Side-chain replacements in a minibinder for a Schumannella cupin

A phenylalanine on a strand of the target, a quercetin dioxygenase-like cupin family protein from Schumannella, sat at one side of the binding site. Beyond it, a largely hydrophobic surface ran across neighbouring strands to a short helix. The starting binder, 76 residues long, met this surface with three helices. All structures and effects described here came from computational prediction, and real binding may differ.

Target sequence: MSIFDLIAAAPDPARADLFVTPELILRSRGFEPGGSLRKHVHSHLDEVFIGLLGETTVYAGDAVIRLGVGETHVVPRGIPHEIRNESDAPSRLAIVKSPGDDDDTEWL

Starting binder sequence: MKKMLEIFKEVLEELEKMNDEEEIIEFVQKSTEKLFEQAKKENKDGSGIIPKSNIVFAIYAIAINQKAEEKIKKLQ

A model of the two together, with the target as the first chain:
């Protein structure tokens, strides 16, 4: 059983905060089909998305990334991004913020 | 590098042996903290790999938490 099989098999809430410190926040988020996280930008932290279930689309600057299980994408600070489940099935991502500042969010 | 993987493997092996919900929760919290401290040490030399070790930490921490949730559910 691979590490990604372990991640995919566990029941998760729509959002779960797994590790929260001033240095790093790790959380997971689930998206129903058509679900989204509104466009935003972080001024002082970098963000990494890790595919956990299904396929989730990340719009980051001019890039369009279809993120499947086990795939990763880094969104540097200053890059506006939006997340959307454009598929017909549930999806899930891990979200890593480094450093861990939940107040560093400008909604656009 | 080798130390993060060794910590991760040891945590999973120890979790497999545990059968008490409060013990599991406390162990996961302490183990995740230990794993993150090791991730910081592996980035201490200022390489451009800081996001890489944070990604590895995140993957391990997710797997540890999911294993713990599976075990807790079996106790119910």
């Amino acid at each position: 059983m691979s590490i990604f099989d372990l991640i995919a098999a566990a029941p998760d809430p729509a959002r779960a905060d797994l590790f929260v410190t001033p240095e790093l926040i790790l959380r997971s988020r689930g998206f129903e089909p058509g679900g989204s996280l509104r466009k935003h930008v972080h001024s002082h932290l970098d963000e990494v998305f890790i595919g956990l279930l299904g396929e989730t689309t990340v719009y980051a600057g001019d890039a369009v990334i279809r993120l499947g299980v086990g795939e990763t994408h880094v969104v540097p600070r200053g890059i506006p991004h939006e997340i959307r489940n454009e598929s017909d099935a549930p999806s899930r991502l891990a979200i890593v913020k480094s450093p861990g500042d939940d107040d560093d969010t400008e909604w656009l | 590098m080798k130390k993060m993987l060794e910590i991760f493997k040891e945590v999973l092996e120890e979790l497999e042996k545990m059968n008490d919900e409060e013990e599991i929760i406390e162990f996961v919290q302490k183990s995740t903290e230990k794993l993150f401290e090791q991730a910081k040490k592996e980035n201490k030399d200022g390489s451009g790999i800081i996001p890489k070790s944070n990604i590895v930490f995140a993957i391990y921490a997710i797997a540890i938490n999911q294993k713990a949730e599976e075990k807790i559910k079996k106790l119910q």

Each candidate was made from, and compared with, the best binder up to that point, called the parent sequence. Replacements always refer to the binder.

The first candidate, F8M/F57Y/A58V, altered residues resting on target I3, on F19 and L24, and on L26, respectively. Predicted binding was much weaker, and the binder could not be placed reliably. The added hydroxyl or the bulkier valine may have crowded the strands, but the three effects could not be separated.

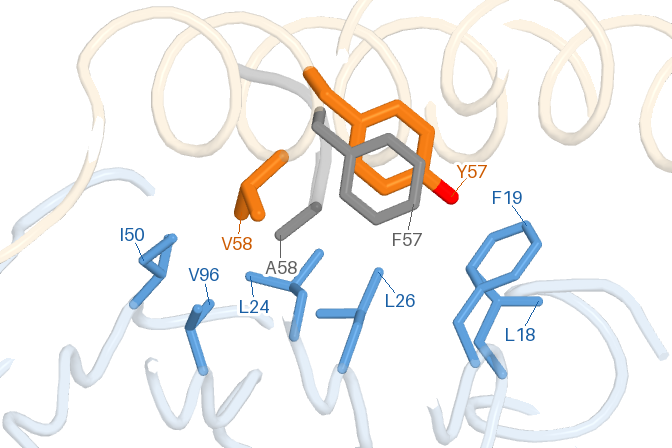
A58V and F57Y near target F19, L24 and L26, with old side chains gray, new ones orange and target residues blue. In every panel, a dashed line is a polar contact in that particular model; a bond that most other predictions lack is treated as absent in the text.

F57L alone replaced the helix 3 ring lying against target F19 and L24. This candidate was expected to be a far weaker binder and had no dependable pose. Leucine kept the hydrophobic character, so the ring's size or flat shape probably mattered.

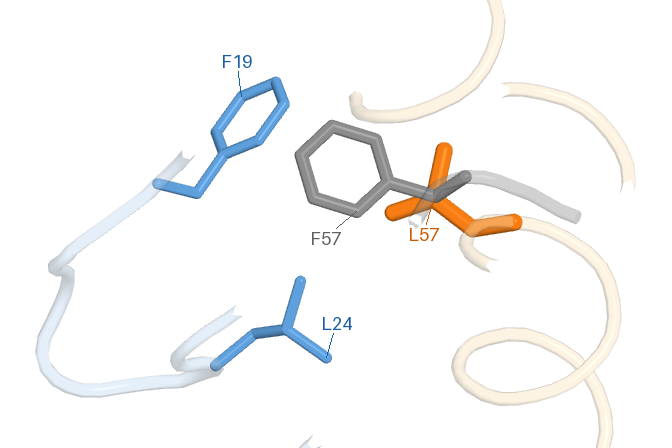
F57L beside target F19 and L24.

On helix 2, F36I changed the phenylalanine covering target F19, E23 and L24. Predicted binding fell sharply, leaving the binding mode uncertain. A shorter, branched side chain presumably could not span the same patch.

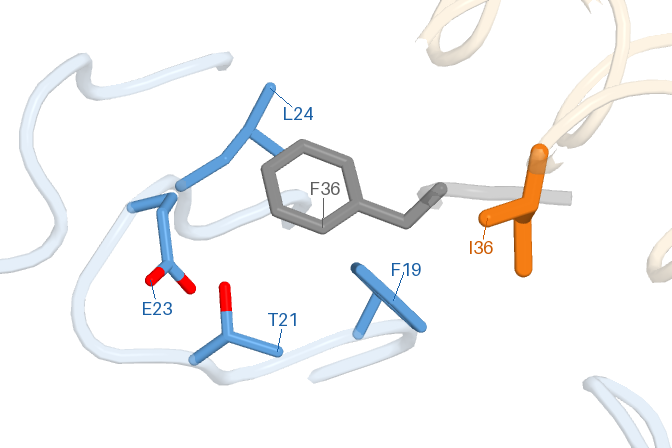
F36I near target F19, E23 and L24.

A58R put a long, charged side chain where a methyl group had met target L26. Much weaker binding was predicted, with no convincing arrangement of the two proteins. Arginine likely found neither room nor a charge partner on that hydrophobic surface.

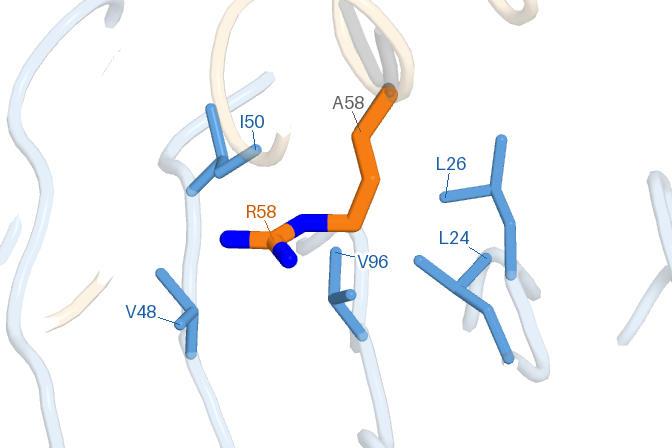
A58R, overlaid on the parent's pose, near target L24, L26 and V48.

In I59V/Y60F/N65A, the original isoleucine touched target I3 and F4, the tyrosine touched I3, and the asparagine grazed L18. Predicted binding was about the same, although the binder shifted. V59 only brushed target I50, F60 had no lasting partner, and A65 met target F4. Binder F8 lost target I3, and binder I62 lost I7 and L18. New contacts apparently compensated: binder V28 reached target I3, and binder I50 made a backbone hydrogen bond to target D46.

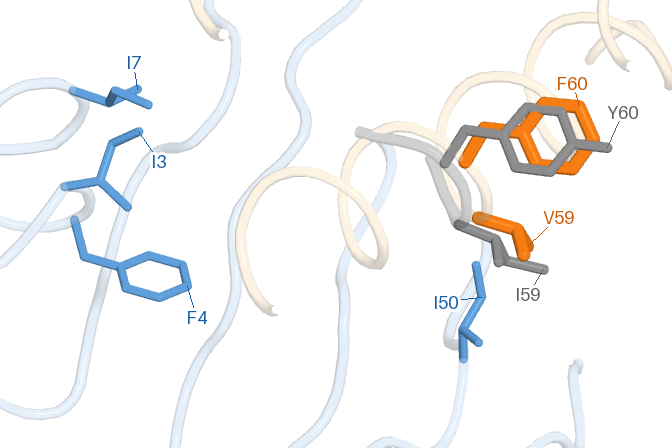
I59V and Y60F near target I3, F4 and I50.

E33S/I59M/E70I combined another replacement of the isoleucine on target I3 and F4 with two at glutamates, one skimming target F19 and the other L6 and A9. The candidate was expected to bind much like its parent. S33 remained marginal, M59 lay against target F4 and I50, and I70 picked up target A10 without evident benefit.

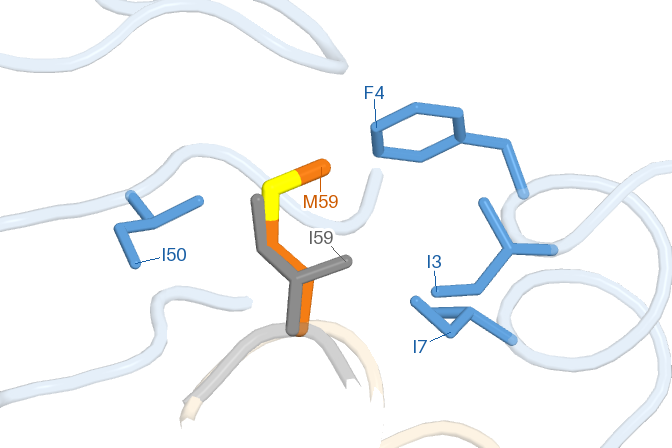
I59M near target I3, F4, I7 and I50.

I59M was then tried by itself, at the same contact with target I3 and F4. Predicted binding hardly moved. Methionine again traded target I3 for I50, suggesting that its flexible chain found an equivalent hydrophobic fit.

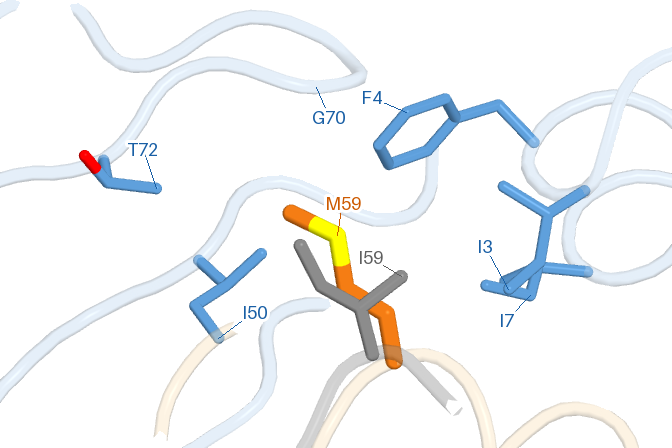
I59M among target I3, F4, I50 and T72.

F36P/A61V/I62V changed the ring over target F19, E23 and L24, an alanine at the edge of L26, and an isoleucine nestled among I7, L18, L26 and L52. A far weaker binder was predicted, and its position was unresolved. Proline, which removes the ring and tends to disrupt helices, was the likeliest cause, though it was not tested alone.

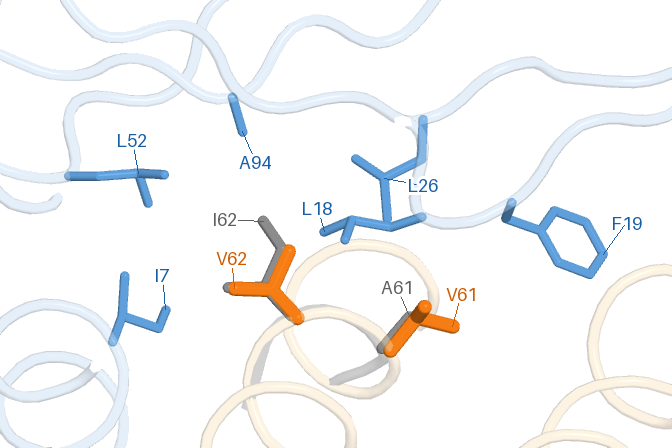
I62V and A61V, overlaid on the parent's pose, near target I7, L18, L26 and L52.

T32S removed a methyl group from a helix 2 threonine that touched target F19. Predicted binding was stronger, and this candidate became the parent sequence. Serine kept the F19 contact, while binder I62 now also reached target A94. The helices may have settled a little differently, but the local contacts did not explain the gain.

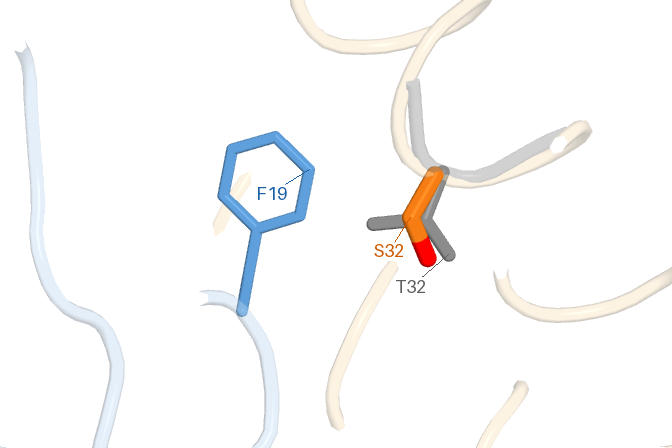
T32S beside target F19.

F57L was repeated in the new parent, where the ring lay on target F19. Predicted binding was again much weaker, with no trustworthy pose. The same result in two backgrounds supported a need for the ring.

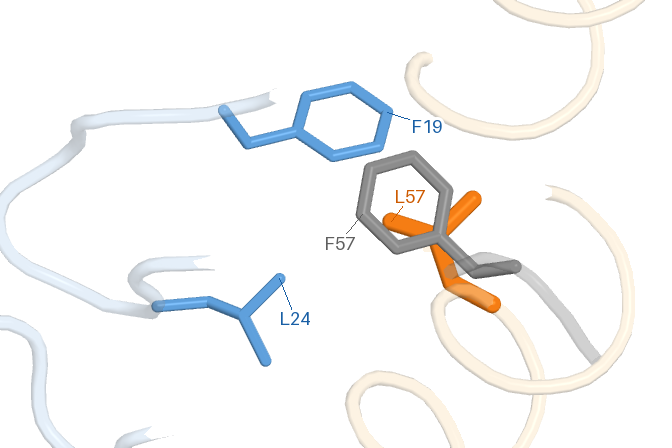
F57L in the S32 background, beside target F19 and L24.

F36M/I59L/K73W replaced the ring on target F19, E23 and L24, the isoleucine now touching I3, F4 and I50, and a lysine grazing P11. The candidate was expected to be a much weaker binder. M36 kept target F19 and L24 but lost E23, L59 kept only I50, and W73 found L6. Thinner packing at two central positions may have outweighed the new peripheral contact.

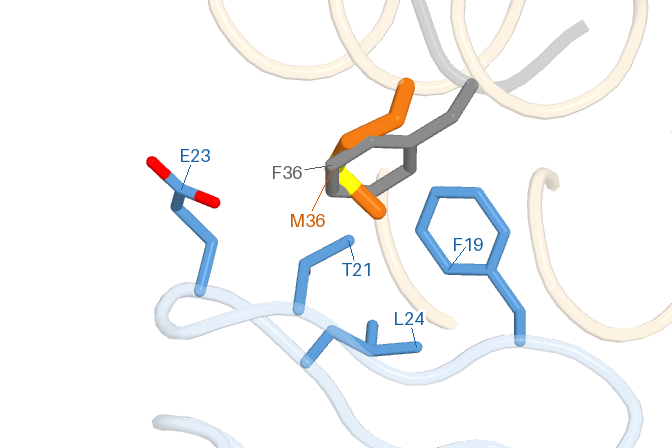
F36M near target F19, E23 and L24.

In V11T/I59L/Y60V, the valine had no regular target partner, the isoleucine met target I3, F4 and I50, and the tyrosine met I3. Predicted binding dropped steeply. T11 still made no consistent contact, L59 retained only target F4, V60 scarcely reached I3, and binder I55 lost target I50. Reduced coverage of the target helix was a plausible cause.

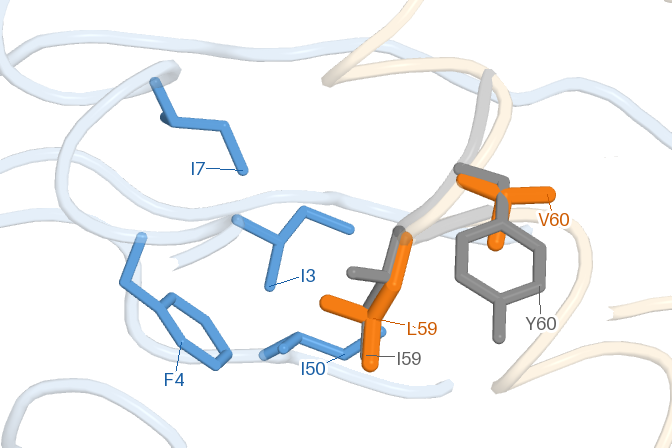
I59L and Y60V near target I3, F4 and I50.

I59L alone tested an isomer of the side chain bridging target I3, F4 and I50. Predicted binding was probably weaker, though the result was not clear-cut. Leucine held only target F4, and binder I62 lost target A94. Branching farther from the backbone seemed to suit this space less well than isoleucine or unbranched methionine did.

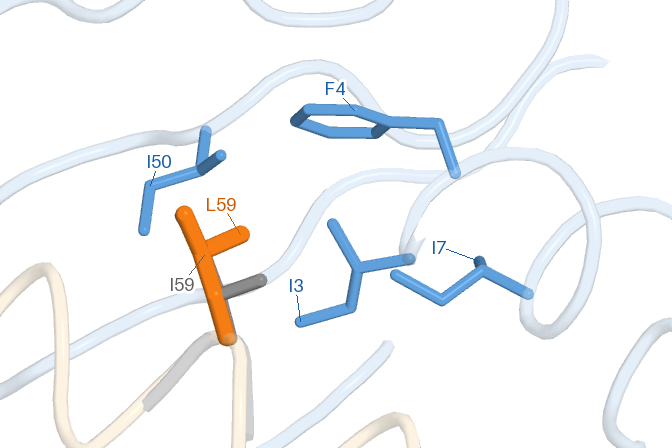
I59L near target I3, F4 and I50.

F36R/I62V/Q66N altered the ring on target F19, E23 and L24 and the isoleucine among I7, L18, L26, L52 and A94. It also shortened a glutamine that touched target I7 and A10 and hydrogen-bonded to the I7 backbone. Far weaker binding was expected, and no reliable complex emerged. The loss fitted the earlier results for removing F36, although the other replacements could have contributed.

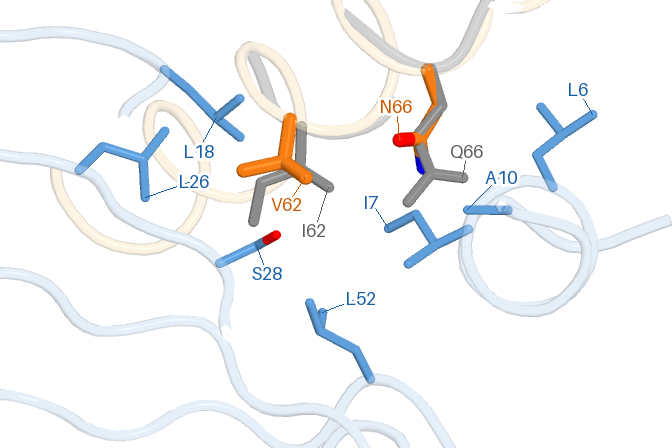
I62V and Q66N, overlaid on the parent's pose, near target I7, A10, L18 and L26.

I49H/I55Y/I59Y exchanged three isoleucines: one in a loop on target V74 and P76, one on V48 and I50, and one on I3, F4 and I50. Predicted binding was much weaker, and the binder moved. H49 just brushed target D46, Y55 kept V48, and Y59 had no stable contact. Binder I50 gained a backbone hydrogen bond to target D46 but lost E47, and binder F8 lost target I3. The larger, more polar rings may have fitted poorly where compact hydrophobic groups had packed.

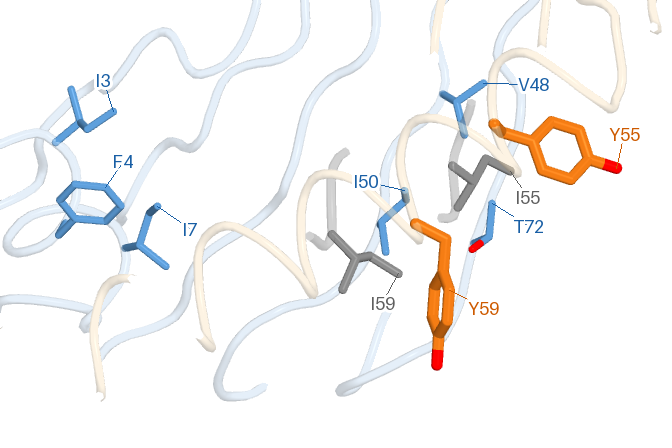
I59Y and I55Y near target I3, F4, V48 and I50.

E6K/I62V/Q66S reversed a charge that had no steady target contact, trimmed the isoleucine among target I7, L18, L26, L52 and A94, and shortened the glutamine on I7 and A10. The candidate was expected to be a stronger binder and became the parent sequence. K6 stayed off the interface, V62 kept every partner except A94, and S66 touched I7 without the former hydrogen bond. Fewer contacts did not explain the gain; smaller side chains may have eased the fit, or lysine may have complemented the target's net negative charge. No single replacement could be credited, but valine at 62 was evidently tolerable, pointing further to position 36 in the two earlier candidates containing it.

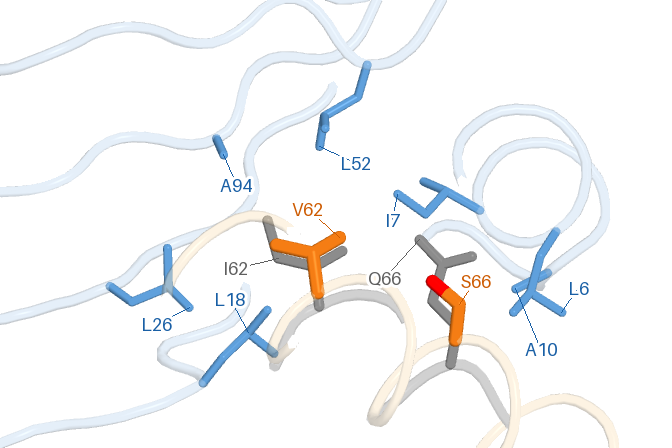
I62V and Q66S near target I7, A10, L18, L26 and L52.

K40A removed a helix 2 lysine that formed a salt bridge with target E23. Predicted binding was essentially unchanged, even though alanine made no lasting contact. The ion pair probably added little, as is common where water competes for both charges.

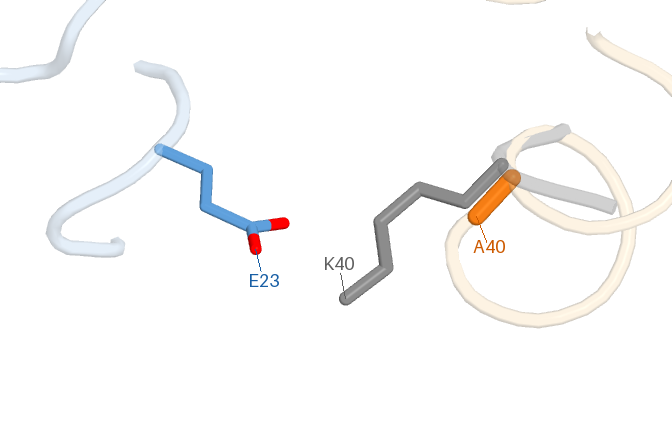
K40A beside target E23.

S32V placed a branched hydrophobic group where serine touched target F19. The candidate was expected to bind about as well as its parent, and valine kept the contact. Since valine resembles threonine in shape, this argued against a simple size explanation for the earlier gain from T32S, although the background had also changed.

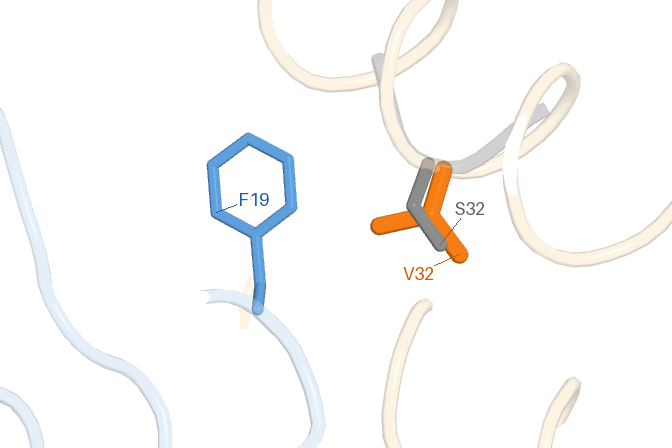
S32V beside target F19.

The best design overall carried E6K/T32S/I62V/Q66S. It was expected to be a much stronger binder than the starting sequence, and its interface was modelled with confidence.

Final binder sequence: MKKMLKIFKEVLEELEKMNDEEEIIEFVQKSSEKLFEQAKKENKDGSGIIPKSNIVFAIYAVAINSKAEEKIKKLQ

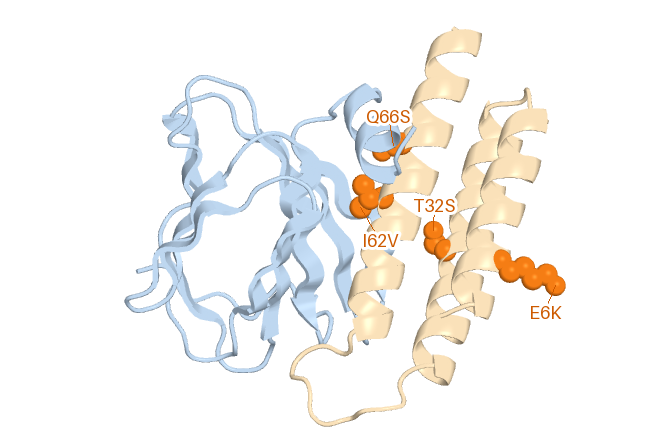
The final complex, with the target pale blue, the binder pale orange and side chains differing from the start shown as orange spheres.

The predictions favored a closely fitted hydrophobic interface, with binder phenylalanines at 36 and 57 covering target F19 and L24. Every candidate that replaced either had much weaker predicted binding. Alanine suited binder position 58 against target L26, and isoleucine or methionine suited 59 near target F4 and I50. Valine at 62, among target I7, L18, L26 and L52, was favored in combination with serine at 66 and lysine at 6. Serine or valine served at 32. Binder I49 and I55 appeared worth keeping against target V74, P76 and V48, though neither was tested alone. The salt bridge to target E23 and the hydrogen bond to the target I7 backbone seemed dispensable. The predictions argued against aliphatic substitutes for the two phenylalanines, arginine at 58, tyrosines introduced together at 55 and 59 alongside histidine at 49, and probably leucine at 59.